# Designing a minibinder for the Acinetobacter DUF4303 domain-containing protein

Target sequence: MDSWHKFHLNQLASLIADEFVILYKKYTTHGDHLYAAALITDDDALTTYMMISTEKSKLQEHKGIEWEPNAWVQGLGDDNDTIGIRAFTPLMMKHFEEDIVPLFQQGFDYNIELNKNIKLFEEAMVKAKRDLITKLGDQINDIVFFVSIFGEPEIAINSAKLINNDSQNLRTFLQKNN

Starting binder: GLSEEVLAILEKHEERSVFTEEDVEEIVDNADTYEEAIELAKDELASLNIQGDAYYDSLVAAYRIFYQYFEDKAAQ

The two are predicted to dock like this:
């Protein structure tokens, strides 16, 4: 991870944790339970938003899409770009516009930056989940955190293995995506 | 017209980006450089009051589309 990504790691982790707490409180107060939380990004890994899924939604609106976060409907909403991890997207775009786009005329391989962005998201999710376990308790461990790009199941699988300790939900996730 | 590579990028982004094939064609008809195309794309998003996720998803799509378009043009 280069200096920009290293400098912003703690900020992104804090935004992830803060957004998760909001969603966690919303769904545990009604007798529901989260089994998954995904950081969703685009093919260039420049945008950031979170979607979650719950045991009740698994039986209803997320039936048949239990591990397909791009189709989920539970999250903070897209009109709230000043709190949560959507607030990180402007920082990613500024870095991209100011530091990366000028390199394109020099034959820069964007896969180098793409991989750094994905690694930032994975490491921020690792840190956020560990902080959430400390803050909210060991029941957080059974919730599968992962990074998702539509059409890229290897990214979701690899990030889930990195972020999560062993759990029944993780084993279910890996069987479904293998 | 637009290359197969540019059209593939458009298709990949069609559900999240507000830019259509027609929008892209109009922009490149009025832009001589990658930078001009990006500024026209930002101007269009502003004129339509596109905000939030739609703005950033569209801008990401624009950067990839016009990078590929002007790479294709330079190779000719």
């Amino acid at each position: 991870m280069d200096s920009w990504h290293k400098f912003h790691l703690n900020q992104l982790a804090s935004l992830i944790a803060d957004e998760f707490v909001i969603l966690y409180k919303k769904y545990t107060t009604h007798g529901d339970h989260l089994y998954a939380a995904a950081l969703i990004t685009d093919d260039d890994a420049l945008t950031t938003y979170m979607m979650i899924s719950t045991e009740k939604s698994k039986l209803q609106e997320h039936k048949g899409i239990e591990w397909e976060p791009n189709a989920w409907v539970q999250g903070l909403g897209d009109d709230n770009d000043t709190i949560g991890i959507r607030a990180f997207t402007p920082l990613m775009m500024k870095h991209f516009e100011e530091d990366i786009v000028p390199l394109f005329q020099q034959g820069f391989d964007y896969n180098i930056e793409l991989n750094k962005n994905i690694k930032l998201f994975e490491e921020a999710m690792v840190k956020a989940k560990r902080d959430l376990i400390t803050k909210l308790g060991d029941q957080i461990n059974d919730i599968v955190f992962f990074v998702s790009i539509f059409g890229e199941p290897e990214i979701a699988i690899n990030s889930a293995k990195l972020i999560n300790n062993d759990s029944q939900n993780l084993r279910t996730f890996l069987q479904k995506n293998n | 017209g637009l290359s197969e590579e540019v059209l593939a990028i458009l298709e990949k982004h069609e559900e999240r980006s507000v830019f259509t094939e027609e929008d892209v064609e109009e922009i490149v008809d009025n832009a001589d450089t990658y930078e001009e195309a990006i500024e026209l794309a930002k101007d269009e998003l502003a004129s339509l009051n596109i905000q939030g996720d739609a703005y950033y998803d569209s801008l990401v799509a624009a950067y990839r589309i016009f990078y590929q378009y002007f790479e294709d043009k330079a190779a000719q």

All structures and binding outcomes here are computed predictions, not measurements.

## K12R

What happens when binder K12, in helix 1, becomes arginine?

Prediction: K12R ranks far better than the starting binder. K12 rests against target D43 and forms a salt bridge with it, and R12 keeps the bridge. Arginine's broad charged group may pair more favorably with the carboxylate, though the contacts hardly explain so large a gain. This design becomes the template, the best so far, on which changes are made.

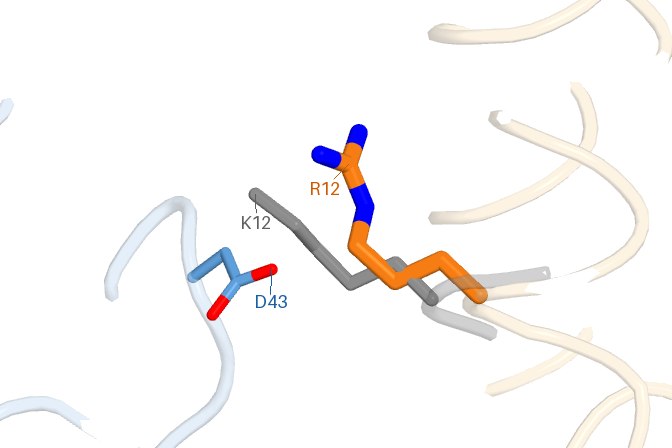
K12R beside target D43, with the old side chain gray, the new one orange and the target blue. Throughout, dashed lines are the polar contacts of just the one model drawn; the text counts only contacts that most of the models share.

## D53R/V60A

How does helix 4 take a charge reversal and a smaller side chain?

Prediction: D53R/V60A ranks better and becomes the template. Binder D53 forms a salt bridge with target R86, whereas R53 lies against target Y49, despite R86's positive charge nearby. V60 touches target D42 and L46, and A60 keeps D42. Elsewhere, binder H13 meets target D43, binder Y34 reaches target F104, and binder D57 hydrogen-bonds to Y49. Alanine may let the helix settle closer, but neither change can be credited alone.

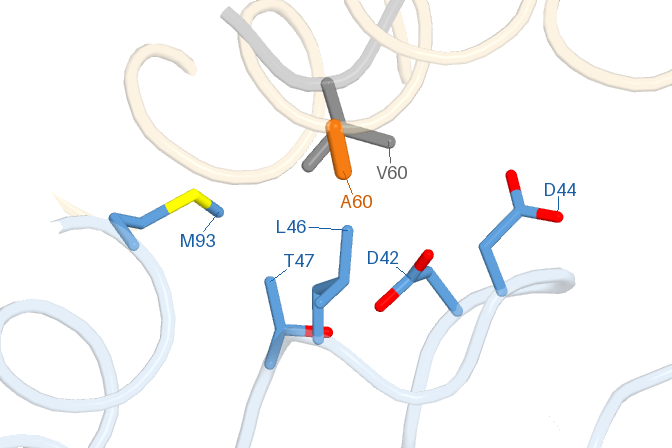
V60A among target D42, D44, L46, T47 and M93.

## Q51R/Y56L

What follows from arginine in a loop and leucine in helix 4?

Prediction: Q51R/Y56L ranks far worse, so the template stands. Binder Q51 has no lasting target contact, while Y56 covers target T89, P90 and M93. The new design cannot be placed reliably on the target. Leucine may cover this patch less well than a ring, though the added charge could also matter.

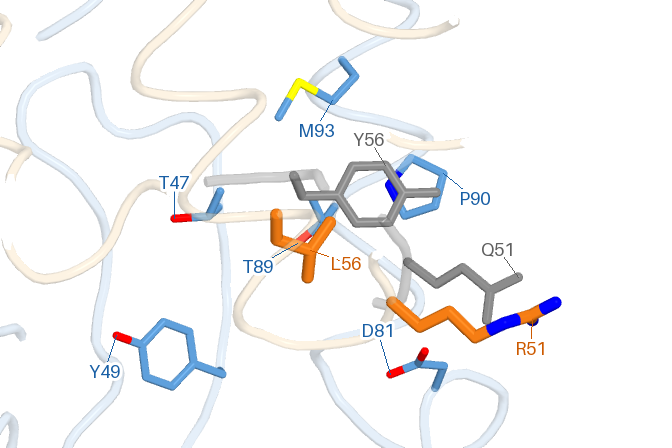
Q51R/Y56L with target Y49, T89, P90 and M93.

## D57Q/Y67A

What if helix 4 gives up an acid and an aromatic ring?

Prediction: With D57Q/Y67A, the design ranks far worse and is set aside. Binder Q57 touches target D42 in place of D57's hydrogen bond to Y49. Binder Y67 nestles among target F104, F108 and Y110 and hydrogen-bonds to the F108 backbone, but A67 reaches only F104. Binder R12 also loses its bridge to target D43. Alanine is probably too small for the aromatic cluster, although either change may contribute.

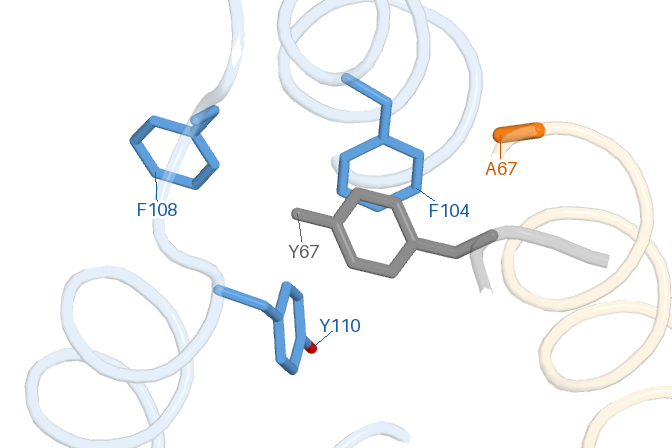
Y67A facing target F104, F108 and Y110.

## Y34P/R53D

How does proline in helix 3 fare alongside a return to D53?

Prediction: Y34P/R53D ranks worse than the template and is dropped. Binder Y34 lies against target V101 and F104, whereas P34 only grazes target Q105 and may distort its own helix. Binder D53 trades target Y49 for the R86 salt bridge, but sits near the like charge of target D78. The binder shifts and loses its bridge to target D43, so the cause is hard to isolate.

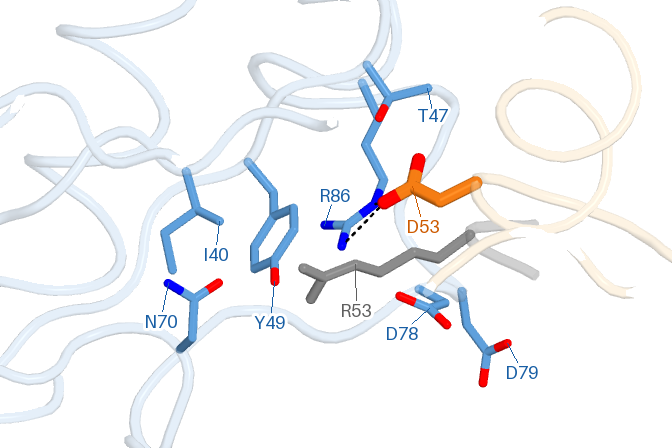
R53D near target Y49, D78 and R86.

## I38R/R53W

What do arginine in helix 3 and tryptophan in helix 4 do?

Prediction: I38R/R53W ranks far worse, leaving the template in place. Binder I38 brushes target E97, while R38 leans on V101. Binder W53 lies against target R86 instead of Y49. A charge beside nonpolar V101, or the lost Y49 contact, may outweigh a new hydrogen bond from binder R16 to the backbone of target T41.

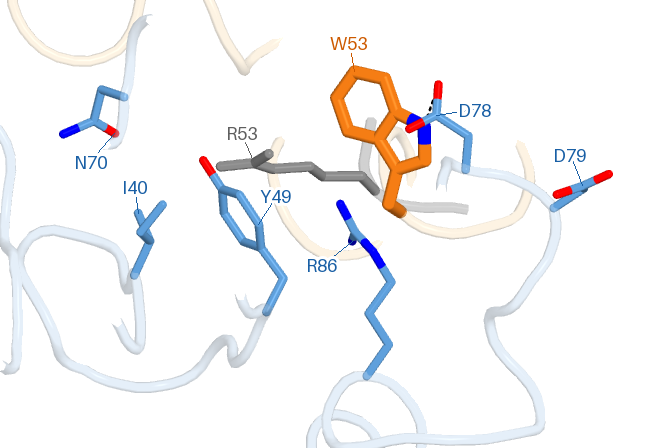
R53W with target Y49, D78 and R86.

## Y56D

What happens when an acid replaces binder Y56?

Prediction: Y56D ranks far worse, and the template is unchanged. The ring that covers target T89, P90 and M93 is gone, and no dependable binding arrangement emerges. Lost packing is a plausible cause, but there are no reliable new contacts to judge by.

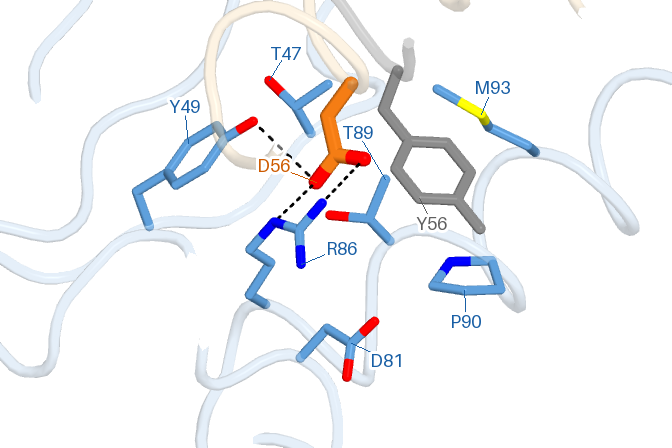
Y56D near target Y49, R86, T89, P90 and M93.

## E11R/Y56D

How does that acid fare together with a charge reversal in helix 1?

Prediction: E11R/Y56D ranks better and is carried forward as the template. Binder D56 gives up tyrosine's contacts with target P90 and M93 but keeps T89, hydrogen-bonds to Y49 and forms a salt bridge with R86. The backbone of binder G52 also bonds to R86, while binder D57 loses its bond to Y49.

Since Y56D alone ranks far worse, E11R makes the difference between those designs. The contacts do not explain how, as neither E11 nor R11 steadily touches the target. A less negative binder may suit this acidic surface.

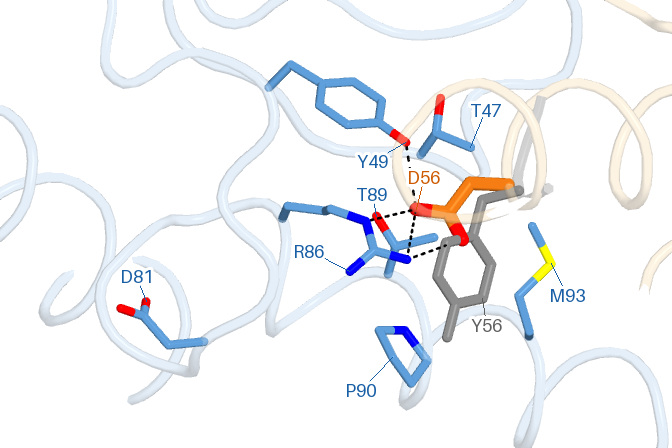
Y56D with target Y49, R86 and T89.

## R53D/A60V

What if binder positions 53 and 60 revert to their starting residues?

Prediction: R53D/A60V ranks far worse and is not kept. In the template, R53 rests on target Y49, and A60 sits lightly against target D42, D44, L46, T47 and M93. The reverted binder has no convincing placement. Valine might crowd that space, or D53 might add too much negative charge near binder D56.

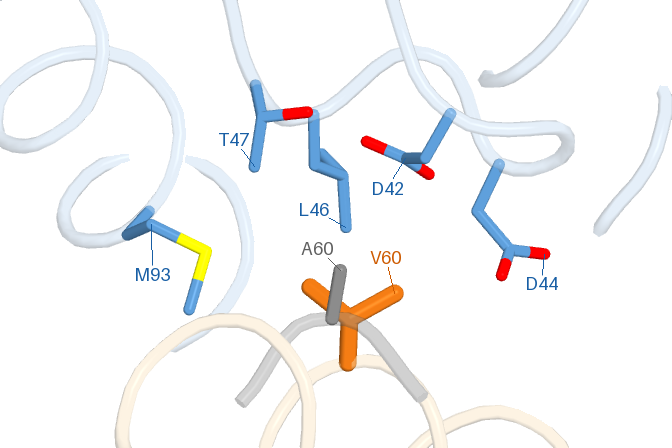
A60V amid target D42, D44, L46, T47 and M93.

## A60S/Y67V

How do serine and valine fare along helix 4?

Prediction: The A60S/Y67V design ranks far worse, and the template stays. Its position on the target is uncertain. Valine lacks the ring with which binder Y67 meets target F104, F108 and Y110, while serine adds a hydroxyl where A60 skims L46 and M93. Either could disturb the fit.

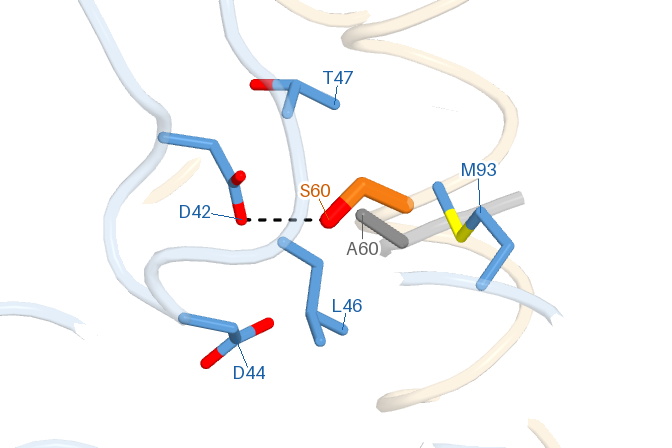
A60S beside target D42, D44, L46, T47 and M93.

## R16I/D57S

What comes of removing charges from a loop and helix 4?

Prediction: R16I/D57S ranks far worse and is discarded. Binder R16 only grazes target F150, as binder D57 does target D42 and T47, yet the changed binder finds no reliable fit. Such light contacts do not explain the large drop.

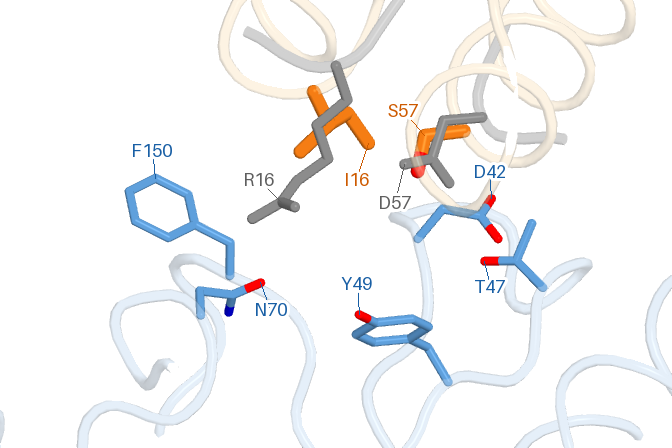
R16I/D57S with target D42, T47 and F150.

## G52N/R53Y

What if asparagine and tyrosine sit where the loop enters helix 4?

Prediction: G52N/R53Y ranks far worse, so the template holds. Binder G52 hydrogen-bonds through its backbone to target R86, and R53 lies along target Y49. No trustworthy arrangement emerges for their replacements. The turn may need glycine's flexibility, or the site may favor arginine's charge.

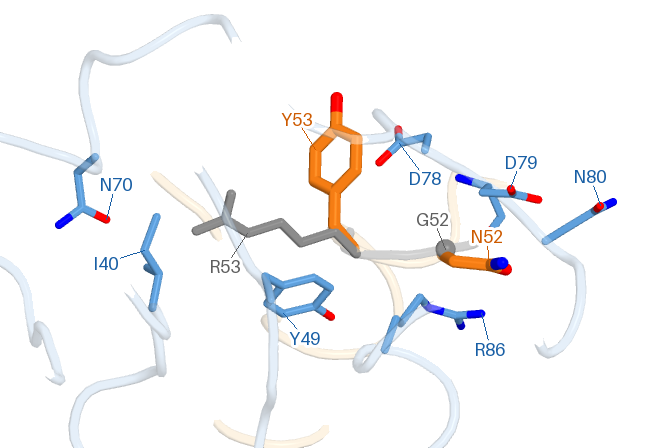
G52N/R53Y laid onto the template's pose, near target Y49, D78 and R86.

## R53F/Y63I

How does helix 4 respond to more hydrophobic side chains?

Prediction: Ranking far worse, R53F/Y63I is set aside. Binder Y63 spans target L46, M93, F96 and E97 and hydrogen-bonds to E97. Isoleucine has neither that reach nor the hydroxyl, and F53 removes the charge beside target Y49. Either loss could explain why this design cannot be placed with confidence.

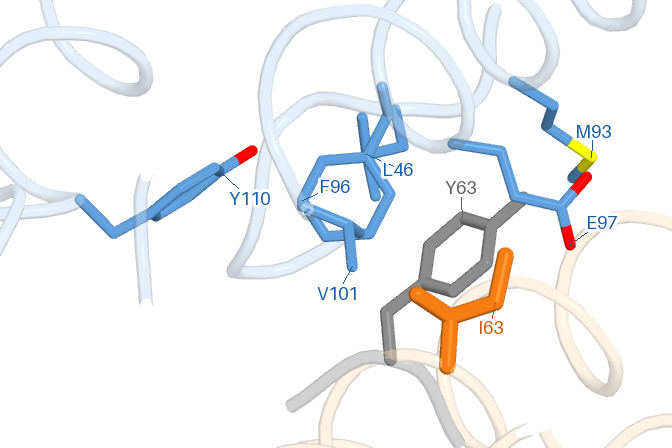
Y63I among target L46, M93, F96 and E97.

## R64N

What happens when binder R64, in helix 4, becomes short and neutral?

Prediction: R64N ranks far worse and is not adopted. R64 forms a salt bridge with target D44 and lies against Y110, with a backbone hydrogen bond there too. N64 merely brushes target D43 and D44, and binder Y67 loses target F108. This lone change suggests that arginine's length and charge help link the acidic loop to the aromatic cluster.

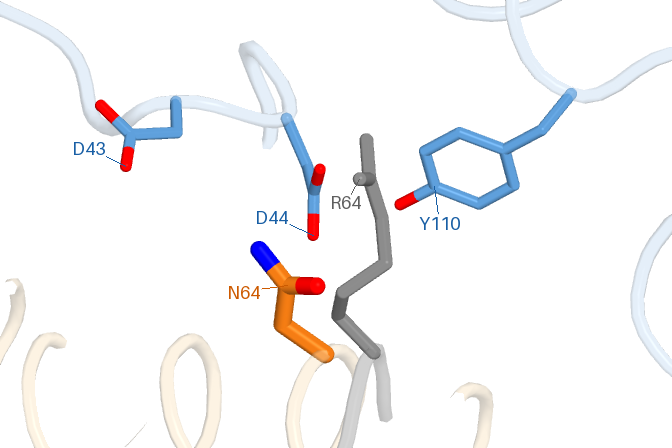
R64N beside target D43, D44 and Y110.

## R16E/R64M

What if binder R16 becomes an acid and R64 a methionine?

Prediction: Against the template, R16E/R64M ranks far worse, with no dependable placement. Methionine is long but cannot reproduce R64's salt bridge to target D44. Binder R16 only skims target F150, though an acid in that loop may be repelled by the target's acidic surface. The effects cannot be separated.

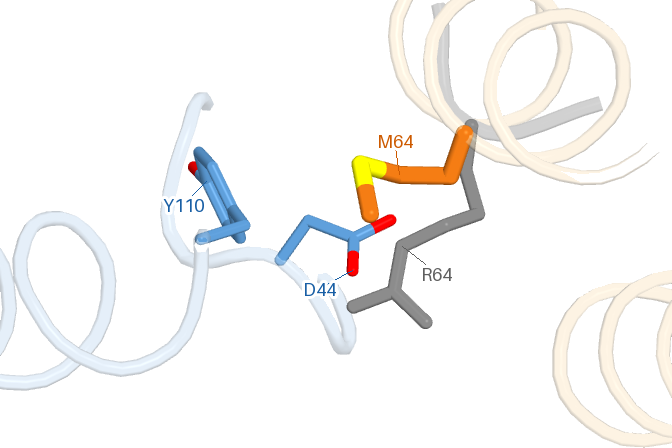
R64M with target D44 and Y110.

## What does this target want from a binder?

The best design overall carries E11R/K12R/D53R/Y56D/V60A and ranks far better than the start, with a confidently predicted interface.

Final binder: GLSEEVLAILRRHEERSVFTEEDVEEIVDNADTYEEAIELAKDELASLNIQGRAYDDSLAAAYRIFYQYFEDKAAQ

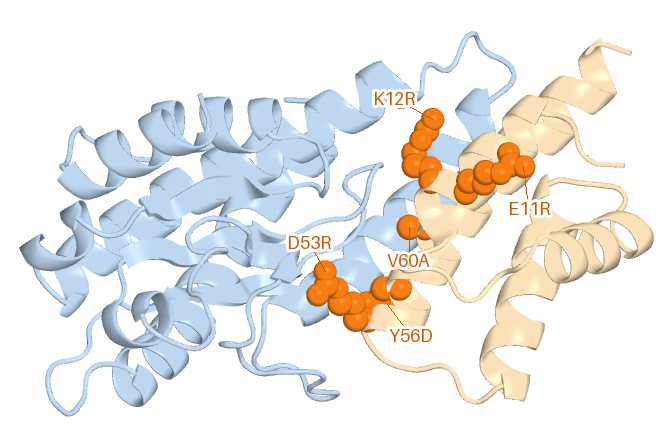
The final complex, with the target pale blue, the binder pale orange and side chains that differ from the start as orange spheres.

The predictions favor an interface carried by binder helix 4. Its nonpolar side uses L59 against target M93, Y63 across target L46, M93, F96 and E97, and Y67 among target F104, F108 and Y110. From helix 3, binder Y34 covers target V101 and F104, while K42 pairs with target E97.

On the polar side, they favor a long, positive binder R64 for target D44, binder R53 against target Y49, and binder G52 and D56 for target R86. D56 is favored only alongside R11. Arginine is also preferred to lysine at binder position 12, and a small alanine appears to suit position 60.

They disfavor shortening and neutralizing binder R64. Designs that remove the rings at 34, 63 or 67, enlarge A60, or replace R16, G52, R53 or D57 also rank worse, although that evidence comes from paired changes.